# Changing an antibody's interface with a heme-binding protein

The target was a heme-binding protein from Pseudomonadota: MTKNSYTSHSITHQAAARLIAEATAASERVGFEPVIAIVDAAGNLKAFERSDKSSYLAVNIAIDKAYTAASFGLTTAQWVDLLEDRGASNLRYVPRVMAAAGGFPIMEDGAIIGGLGISGGSWSQDQEAGEAALQAFGQ

The starting Fv, with heavy (HC) and light (LC) chains each numbered sequentially: VH: QVQLVQSGAEVKKPGASVKVSCKASGYNFGVFLLHWVRQAPGQGLEWMGWILAFFGLTNYAQKVQGRVTMTADTSTSTAYMDLRSLRSDDTAVYYCARLIYLVGLDVWGQGTTVTVSS VL: DIVMTQTPLSLSVTPGQPASISCKSSQSLLRGGGTTYLYWYLQKPGQPPQLLIYEVSRRASGVPDRFSGSGSGTDFTLKISRVEAEDVGIYYCMQYLKFRLTFGQGTKVEIK

This is the structural model for those sequences.
């Protein structure tokens, strides 16, 4: 008998708030003014924080990094590697794909429960802050 | 529980083709890379390629480029590895395995023995 | 492709004694941001490989604490503090800095 639904799990408000705090702290330690976005398991914006000095272009970049990373089990840095493949290179033109380091799937029990996106620094700074934040978050 | 269940053993003659299946359950099959790795008798692990099923994207090891096709049916959460123009040195156990961010190849299929002999 | 070289290729150990396996990569496995993409797998006789250690030193779920990983850059080590009978099998290091995965040759661990 076929079901018409399935169970999925999405990041809670409290977990998202905690991860925002960790990402903010990590960005300070790395030394840049971040934009931080968290999307839920369905790719909808769940939590957001923007530094006053950050560029407004960085707002959409952070949100799209979170979205891209939540869509597949790949960081946006790994998306860069994926797009080096000639068969995949046109995926960079898909709306909202943000193949720039700083986006991370948020994982629990082998499933994607959301996405984290950090912008405002260099791509290596965004990557470093996000990795540190997720490690402190307990991922 | 995340599982990868593969099709049964195959015996083939040189020049034939083989198609190994890998049925996934317990996760969103199409959005994670699925890798194929083989192991000849008494030998180490040899990477063959990956598929990202949602887009039908593939990447193949140089050694098997031109002879392998990896496909997937997302409606049944099943991946396929089709190896053509079989040679005796293709005799191996073939594994599928899921790649997950940071953790690596965390879940492996049970393996499918393919024997190529005249 | 990134070449992974394991030593030794075979290891015979008295039960309860330590074991150590070296893995060297042809290039650094450190990605910008501080993550090092080095993994250890154990293939017990007649079984598929199973994840043992990820990210150099993190034990996979259910892996006993007698297993530990260390290293950085291009040089990595897996240690078993006290080898038990259930630890028999072939150990592989693997990199996934790039999606074109590569494995070491394997180290067969046996009990004397």
């Amino acid at each position: 008998m076929t079901k018409n639904s399935y169970t999925s799990h999405s990041i809670t408000h409290q977990a998202a708030a905690r991860l925002i705090a960790e990402a903010t702290a990590a960005s300070e330690r790395v030394g840049f003014e971040p934009v931080i976005a968290i999307v839920d398991a369905a790719g909808n914006l769940k939590a957001f924080e923007r530094s006053d000095k950050s560029s407004y272009l960085a707002v959409n970049i952070a949100i799209d990094k979170a979205y891209t990373a939540a869509s597949f089990g790949l960081t946006t840095a790994q998306w860069v590697d994926l797009l080096e493949d000639r068969g995949a290179s046109n995926l960079r033109y898909v709306p909202r794909v943000m193949a720039a380091a700083g986006g991370f799937p948020i994982m629990e029990d082998g499933a994607i429960i959301g996405g984290l996106g950090i912008s405002g620094g260099s791509w290596s700074q965004d990557q470093e802050a996000g990795e540190a934040a997720l490690q402190a978050f307990g991922q | 529980q995340v599982q990868l269940v593969q099709s049964g053993a195959e015996v083939k003659k040189p020049g034939a083709s083989v198609k190994v299946s890998c049925k996934a359950s317990g996760y969103n099959f199409g959005v994670f890379l699925l890798h194929w790795v083989r192991q000849a008798p008494g030998q180490g692990l040899e990477w063959m390629g990956w598929i990202l099923a949602f887009f039908g994207l593939t990447n193949y090891a140089q050694k098997v480029q031109g002879r392998v096709t990896m496909t997937a049916d997302t409606s049944t959460s099943t991946a396929y590895m089709d190896l053509r123009s079989l040679r005796s040195d293709d005799t191996a156990v073939y594994y599928c395995a899921r790649l997950i961010y940071l953790v690596g190849l965390d879940v492996w299929g049970q393996g499918t023995t393919v024997t190529v002999s005249s | 492709d990134i070449v992974m070289t394991q030593t030794p290729l075979s290891l015979s150990v008295t039960p309860g004694q330590p074991a150590s396996i070296s893995c060297k990569s042809s290039q650094s496995l450190l990605r910008g941001g501080g993550t090092t993409y080095l993994y250890w797998y154990l293939q017990k006789p007649g079984q598929p490989p199973q994840l043992l250690i990820y990210e150099v030193s993190r034990r996979a779920s259910g892996v006993p604490d007698r297993f530990s990983g260390s290293g950085s850059g291009t040089d990595f080590t897996l240690k078993i503090s006290r080898v038990e009978a259930e630890d028999v099998g072939i150990y592989y290091c693997m990199q996934y800095l790039k999606f074109r995965l590569t494995f070491g040759q394997g180290t067969k661990v046996e009990i004397k």

Every structure and every verdict on binding here was predicted by calculation, not measured.

## CDR-L3 and the heavy-chain aromatics

The first variant carried LC F99L in CDR-L3, where the phenylalanine had rested against target L74, Q78 and L82. The calculation favored the change, and it entered the parent sequence. The leucine lay against target D81 and L82 and formed a backbone hydrogen bond to D81. Elsewhere, HC L102 reached target Q139 and LC R31 reached target A77. A smaller hydrophobic side chain probably let the loop settle closer to this helix.

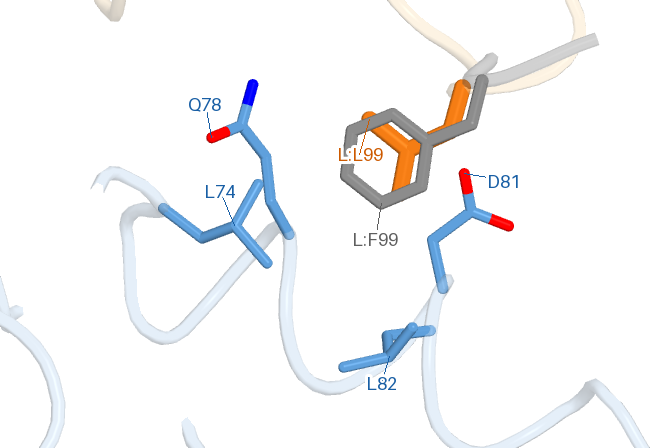
LC F99L is shown with the old side chain in gray, the new one in orange, and target L74, Q78, D81 and L82 in blue. Only one of the repeated predictions is pictured each time, with dashes for its possible hydrogen bonds; the text counts only contacts that most of the models share.

HC F54I/Y101N replaced two rings: F54 in CDR-H2 had touched target F72, and Y101 in CDR-H3 had covered target T75, F104 and P105. The pair was strongly disfavored and was dropped. The isoleucine still met F72, but the asparagine retained only P105. HC L102 also left target Q139, and LC Y37 lost its hydrogen bond to target E131. Removing the tyrosine's broad surface was a plausible cause, although neither change was tested alone.

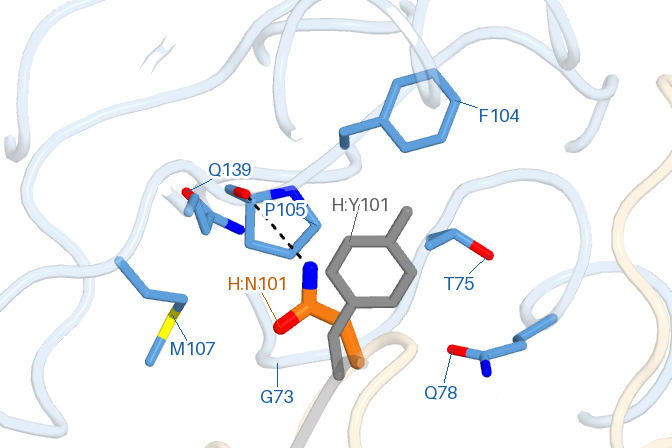
HC Y101N appears among target residues including T75, F104, P105 and Q139.

## The light chain's polar contacts

LC G34T added a side chain in CDR-L1, where the glycine had only grazed target E128 and E131. The calculation had no clear preference, so the parent sequence stood. The threonine contacted target A132, while HC R98 lost its hydrogen bond to the backbone of target G110. The gain and loss may have offset each other.

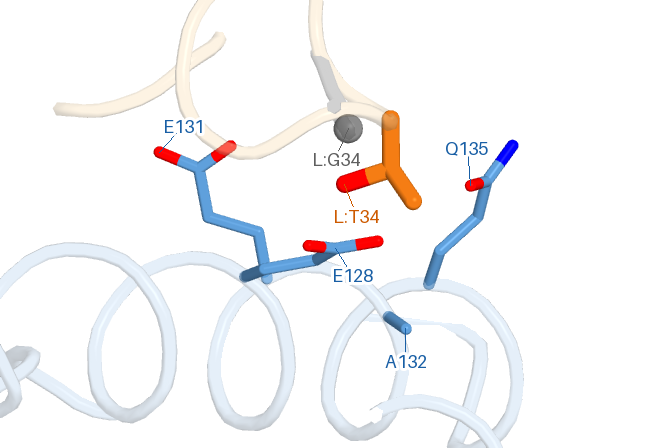
LC G34T is drawn near target E128, E131, A132 and Q135, with the old binder laid onto the new pose.

In CDR-L3, LC Y96H replaced a tyrosine that had both leaned on target Q78 and hydrogen-bonded to it. This variant was neither favored nor disfavored, and it was set aside. The shorter histidine scarcely reached Q78, but HC Y101 gained hydrogen bonds to target Q139 and the backbone of target P105. Either these compensated, or the bond to Q78 had contributed little.

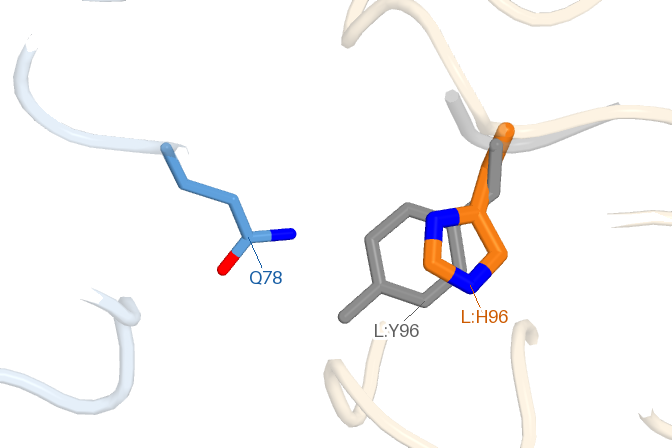
LC Y96H is shown beside target Q78.

## CDR-H3 with CDR-L2 and CDR-L1

The next variant combined HC I100L/LC R58K. The CDR-H3 isoleucine had touched target M107 and G110, while the CDR-L2 arginine had lain along target Q135 and hydrogen-bonded to the backbone of target Q139. The calculation disfavored the combination, leaving the parent sequence unchanged. Only faint contacts remained, from leucine to M107 and lysine to Q135, and HC L102 lost Q139. Both changes preserved chemical class, so altered branching or reach probably mattered, but the cost could not be assigned to either.

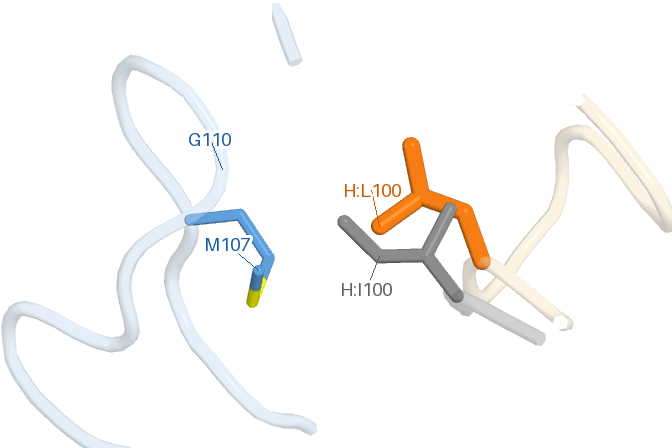
HC I100L is shown with target M107 and G110.

HC L102P placed proline in CDR-H3, where leucine had rested on target Q139. This change was favored and carried forward. The proline only brushed Q139 in this model, so the contacts did not explain the result. Proline restricts backbone motion and may have steadied a useful loop shape.

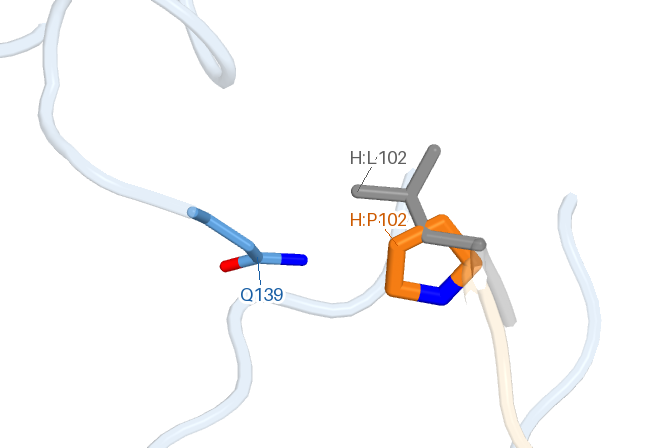
HC L102P appears next to target Q139.

HC L99A/LC G32V altered a CDR-H3 leucine with no persistent target contact and a CDR-L1 glycine that had just skimmed target S124. Favored by the calculation, this variant became the parent sequence. The alanine likewise made no lasting contact, the valine still only skimmed S124, and LC Y96 lost its hold on target Q78. With no new contact to account for the gain, an effect on loop conformation was possible, from either change or both.

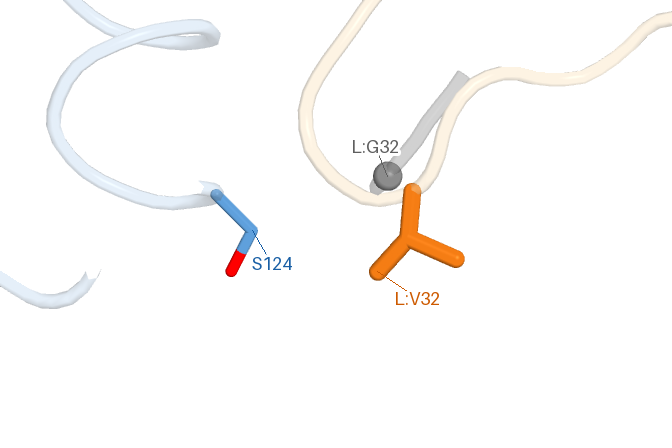
LC G32V is drawn with target S124.

## Around target F72

HC L52Y introduced a ring into CDR-H2, where the leucine had sat against target F72. The calculation disfavored it, and leucine stayed. The tyrosine nevertheless touched target F72, L74 and L82, and HC F55 gained target W79, although LC L99 lost target Q78. One possible cost was the hydroxyl, since a polar group among hydrophobic residues may shed its water without finding a new partner.

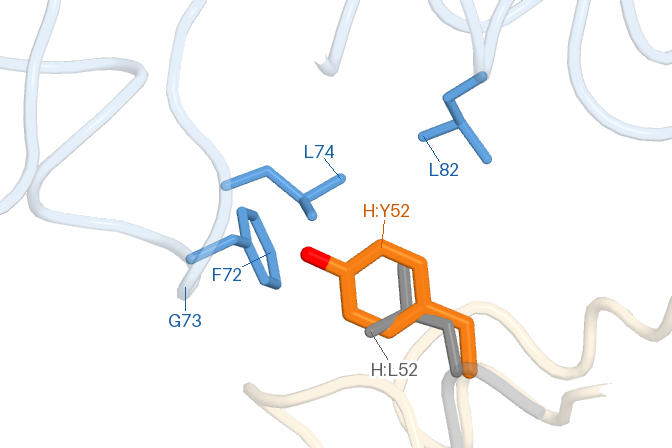
HC L52Y is shown among target F72, G73, L74 and L82.

In CDR-H1, HC V31I enlarged a valine that had touched target F72 and shared a backbone-to-backbone hydrogen bond with target G73. The calculation was indifferent, and the change was not kept. Isoleucine reproduced both interactions. The hydrogen bond needed no side-chain atoms, and the extra carbon apparently found nothing useful to touch.

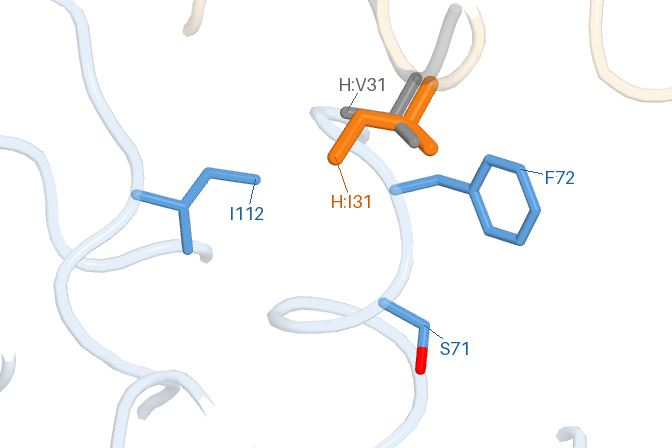
HC V31I appears with target S71, F72 and I112.

## The light-chain loops and CDR-H2

LC K98H/L99W changed neighbors in CDR-L3. The lysine had hardly reached target D81, whereas the leucine had fitted against target Q78, D81 and L82, with a backbone hydrogen bond to D81. The pair was disfavored and discarded. Histidine hydrogen-bonded to D81, and tryptophan touched D81 and L82 but gave up Q78 and the backbone bond. LC R31 traded target Q127 for a salt bridge with D81 and a hydrogen bond to the backbone of target A77, while HC F55 gained target W79. The bulky ring may have unseated the loop, consistent with the earlier preference for leucine over phenylalanine, though the histidine could also have contributed.

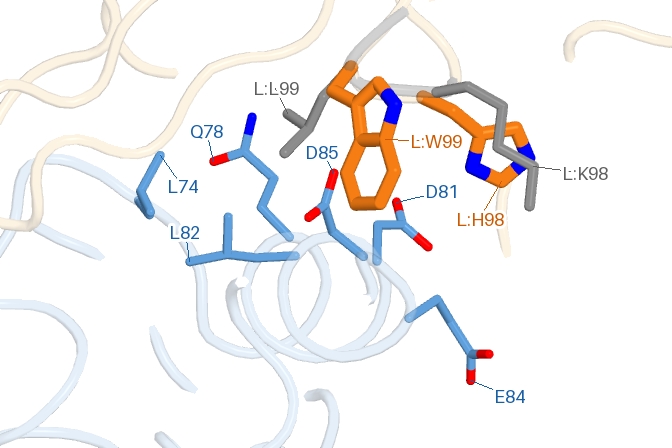
LC K98H/L99W is shown near target residues including Q78, D81, L82 and D85.

LC G33S replaced a CDR-L1 glycine whose backbone had hydrogen-bonded to that of target E128. The calculation disfavored serine, so glycine remained. Serine touched target Q127 and E128 and hydrogen-bonded to target E131, and LC E55 gained a hydrogen bond to target Q135. However, the backbone bond disappeared and LC R31 lost Q127. Glycine probably allowed a close backbone approach worth more than the added contacts.

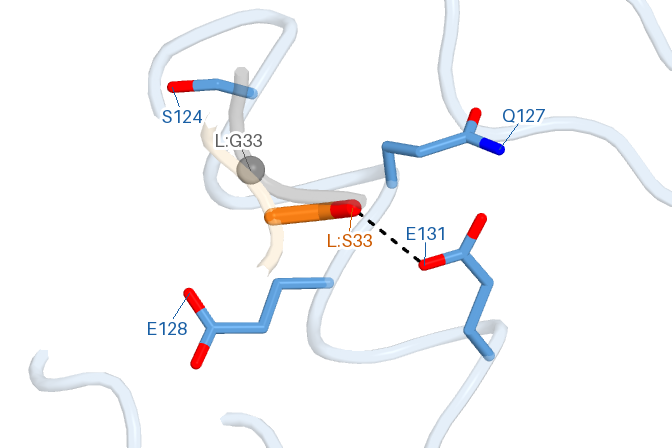
LC G33S is drawn with target S124, Q127, E128 and E131.

HC L52F returned to the CDR-H2 leucine beside target F72. It came out about level with the parent sequence and was not adopted. Like tyrosine, phenylalanine reached target F72, L74 and L82, with HC F55 gaining target W79, but here LC L99 kept target Q78. The comparison suggested that tyrosine's hydroxyl had been the liability, while the ring itself brought no net benefit.

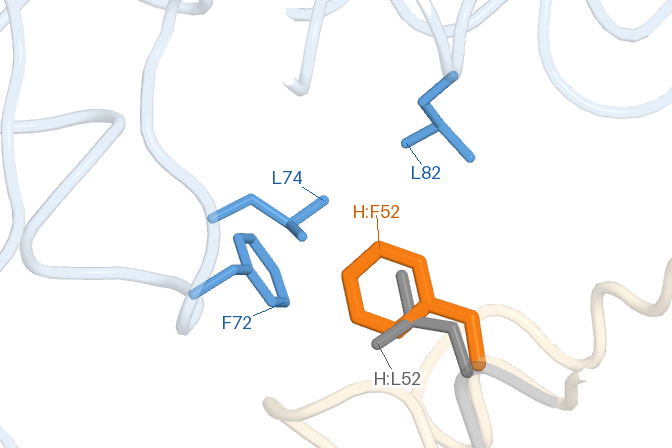
HC L52F appears beside target F72, L74 and L82.

LC L99S put a small polar residue where leucine had contacted target Q78, D81 and L82 and made its backbone bond to D81. This was disfavored by the calculation, and the parent sequence was retained. Serine held no stable contact with the target, and LC R31 lost target A77. Together with the aromatic residues tried here, this pointed to a site suited to a medium-sized hydrophobic side chain.

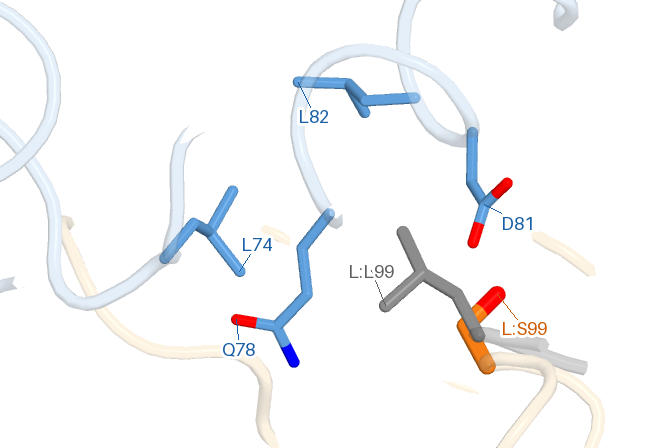
LC L99S is shown with target L74, Q78, D81 and L82.

LC R58Q removed the charge from the CDR-L2 residue that had touched target Q135 and bonded to the backbone of target Q139. The calculation leaned neither way, and arginine stayed. Glutamine made only a glancing contact with Q135, so the arginine's interactions seemed dispensable. This hinted that HC I100L had caused the earlier loss when paired with LC R58K, although lysine was never tested alone.

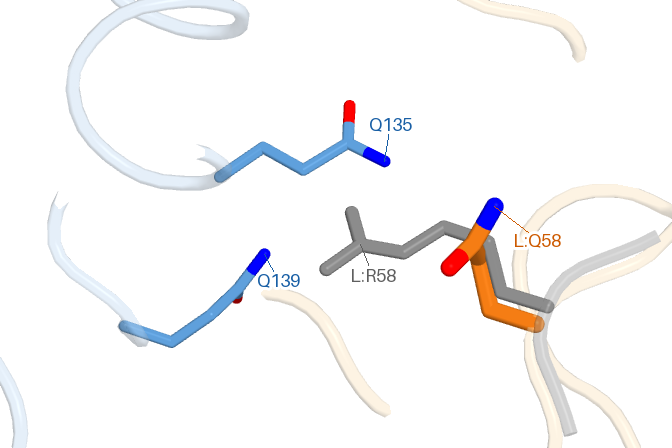
LC R58Q is drawn near target Q135 and Q139.

## The whole interface

The best design carried HC L99A/L102P and LC G32V/F99L: VH: QVQLVQSGAEVKKPGASVKVSCKASGYNFGVFLLHWVRQAPGQGLEWMGWILAFFGLTNYAQKVQGRVTMTADTSTSTAYMDLRSLRSDDTAVYYCARAIYPVGLDVWGQGTTVTVSS VL: DIVMTQTPLSLSVTPGQPASISCKSSQSLLRVGGTTYLYWYLQKPGQPPQLLIYEVSRRASGVPDRFSGSGSGTDFTLKISRVEAEDVGIYYCMQYLKLRLTFGQGTKVEIK

The calculation strongly favored it over the starting Fv, and its interface was predicted with confidence.

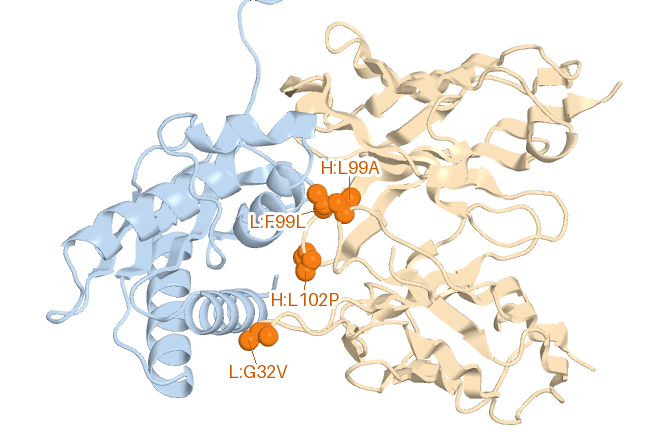
The final complex is shown with the target in pale blue, the binder in pale orange, and side chains that differ from the start as orange spheres.

The predictions favored a binder that covered the target's hydrophobic surface. HC V31, L52, F54 and F55 gathered around target F72, HC F32 and I100 met target M107, and HC Y101 lay on target T75 and F104. Paired changes tentatively supported keeping an aromatic at HC 101 and isoleucine at HC 100. The clearest preference was at LC 99, where leucine suited target Q78, D81 and L82 better than phenylalanine or serine did.

On the polar side, the favored design kept glycine at LC 33 for its backbone bond to target E128, while LC T35 and Y37 hydrogen-bonded to target E131. The predictions also favored proline at HC 102, which rested on target Q139 in the final model, and the pairing of HC A99 with LC V32, perhaps through loop shape.

They argued against tyrosine at HC 52, serine at LC 33, and bulky rings or a small polar residue at LC 99. Added contacts alone were a poor guide to predicted binding, especially when they came at the cost of the backbone hydrogen bonds to target D81 or E128.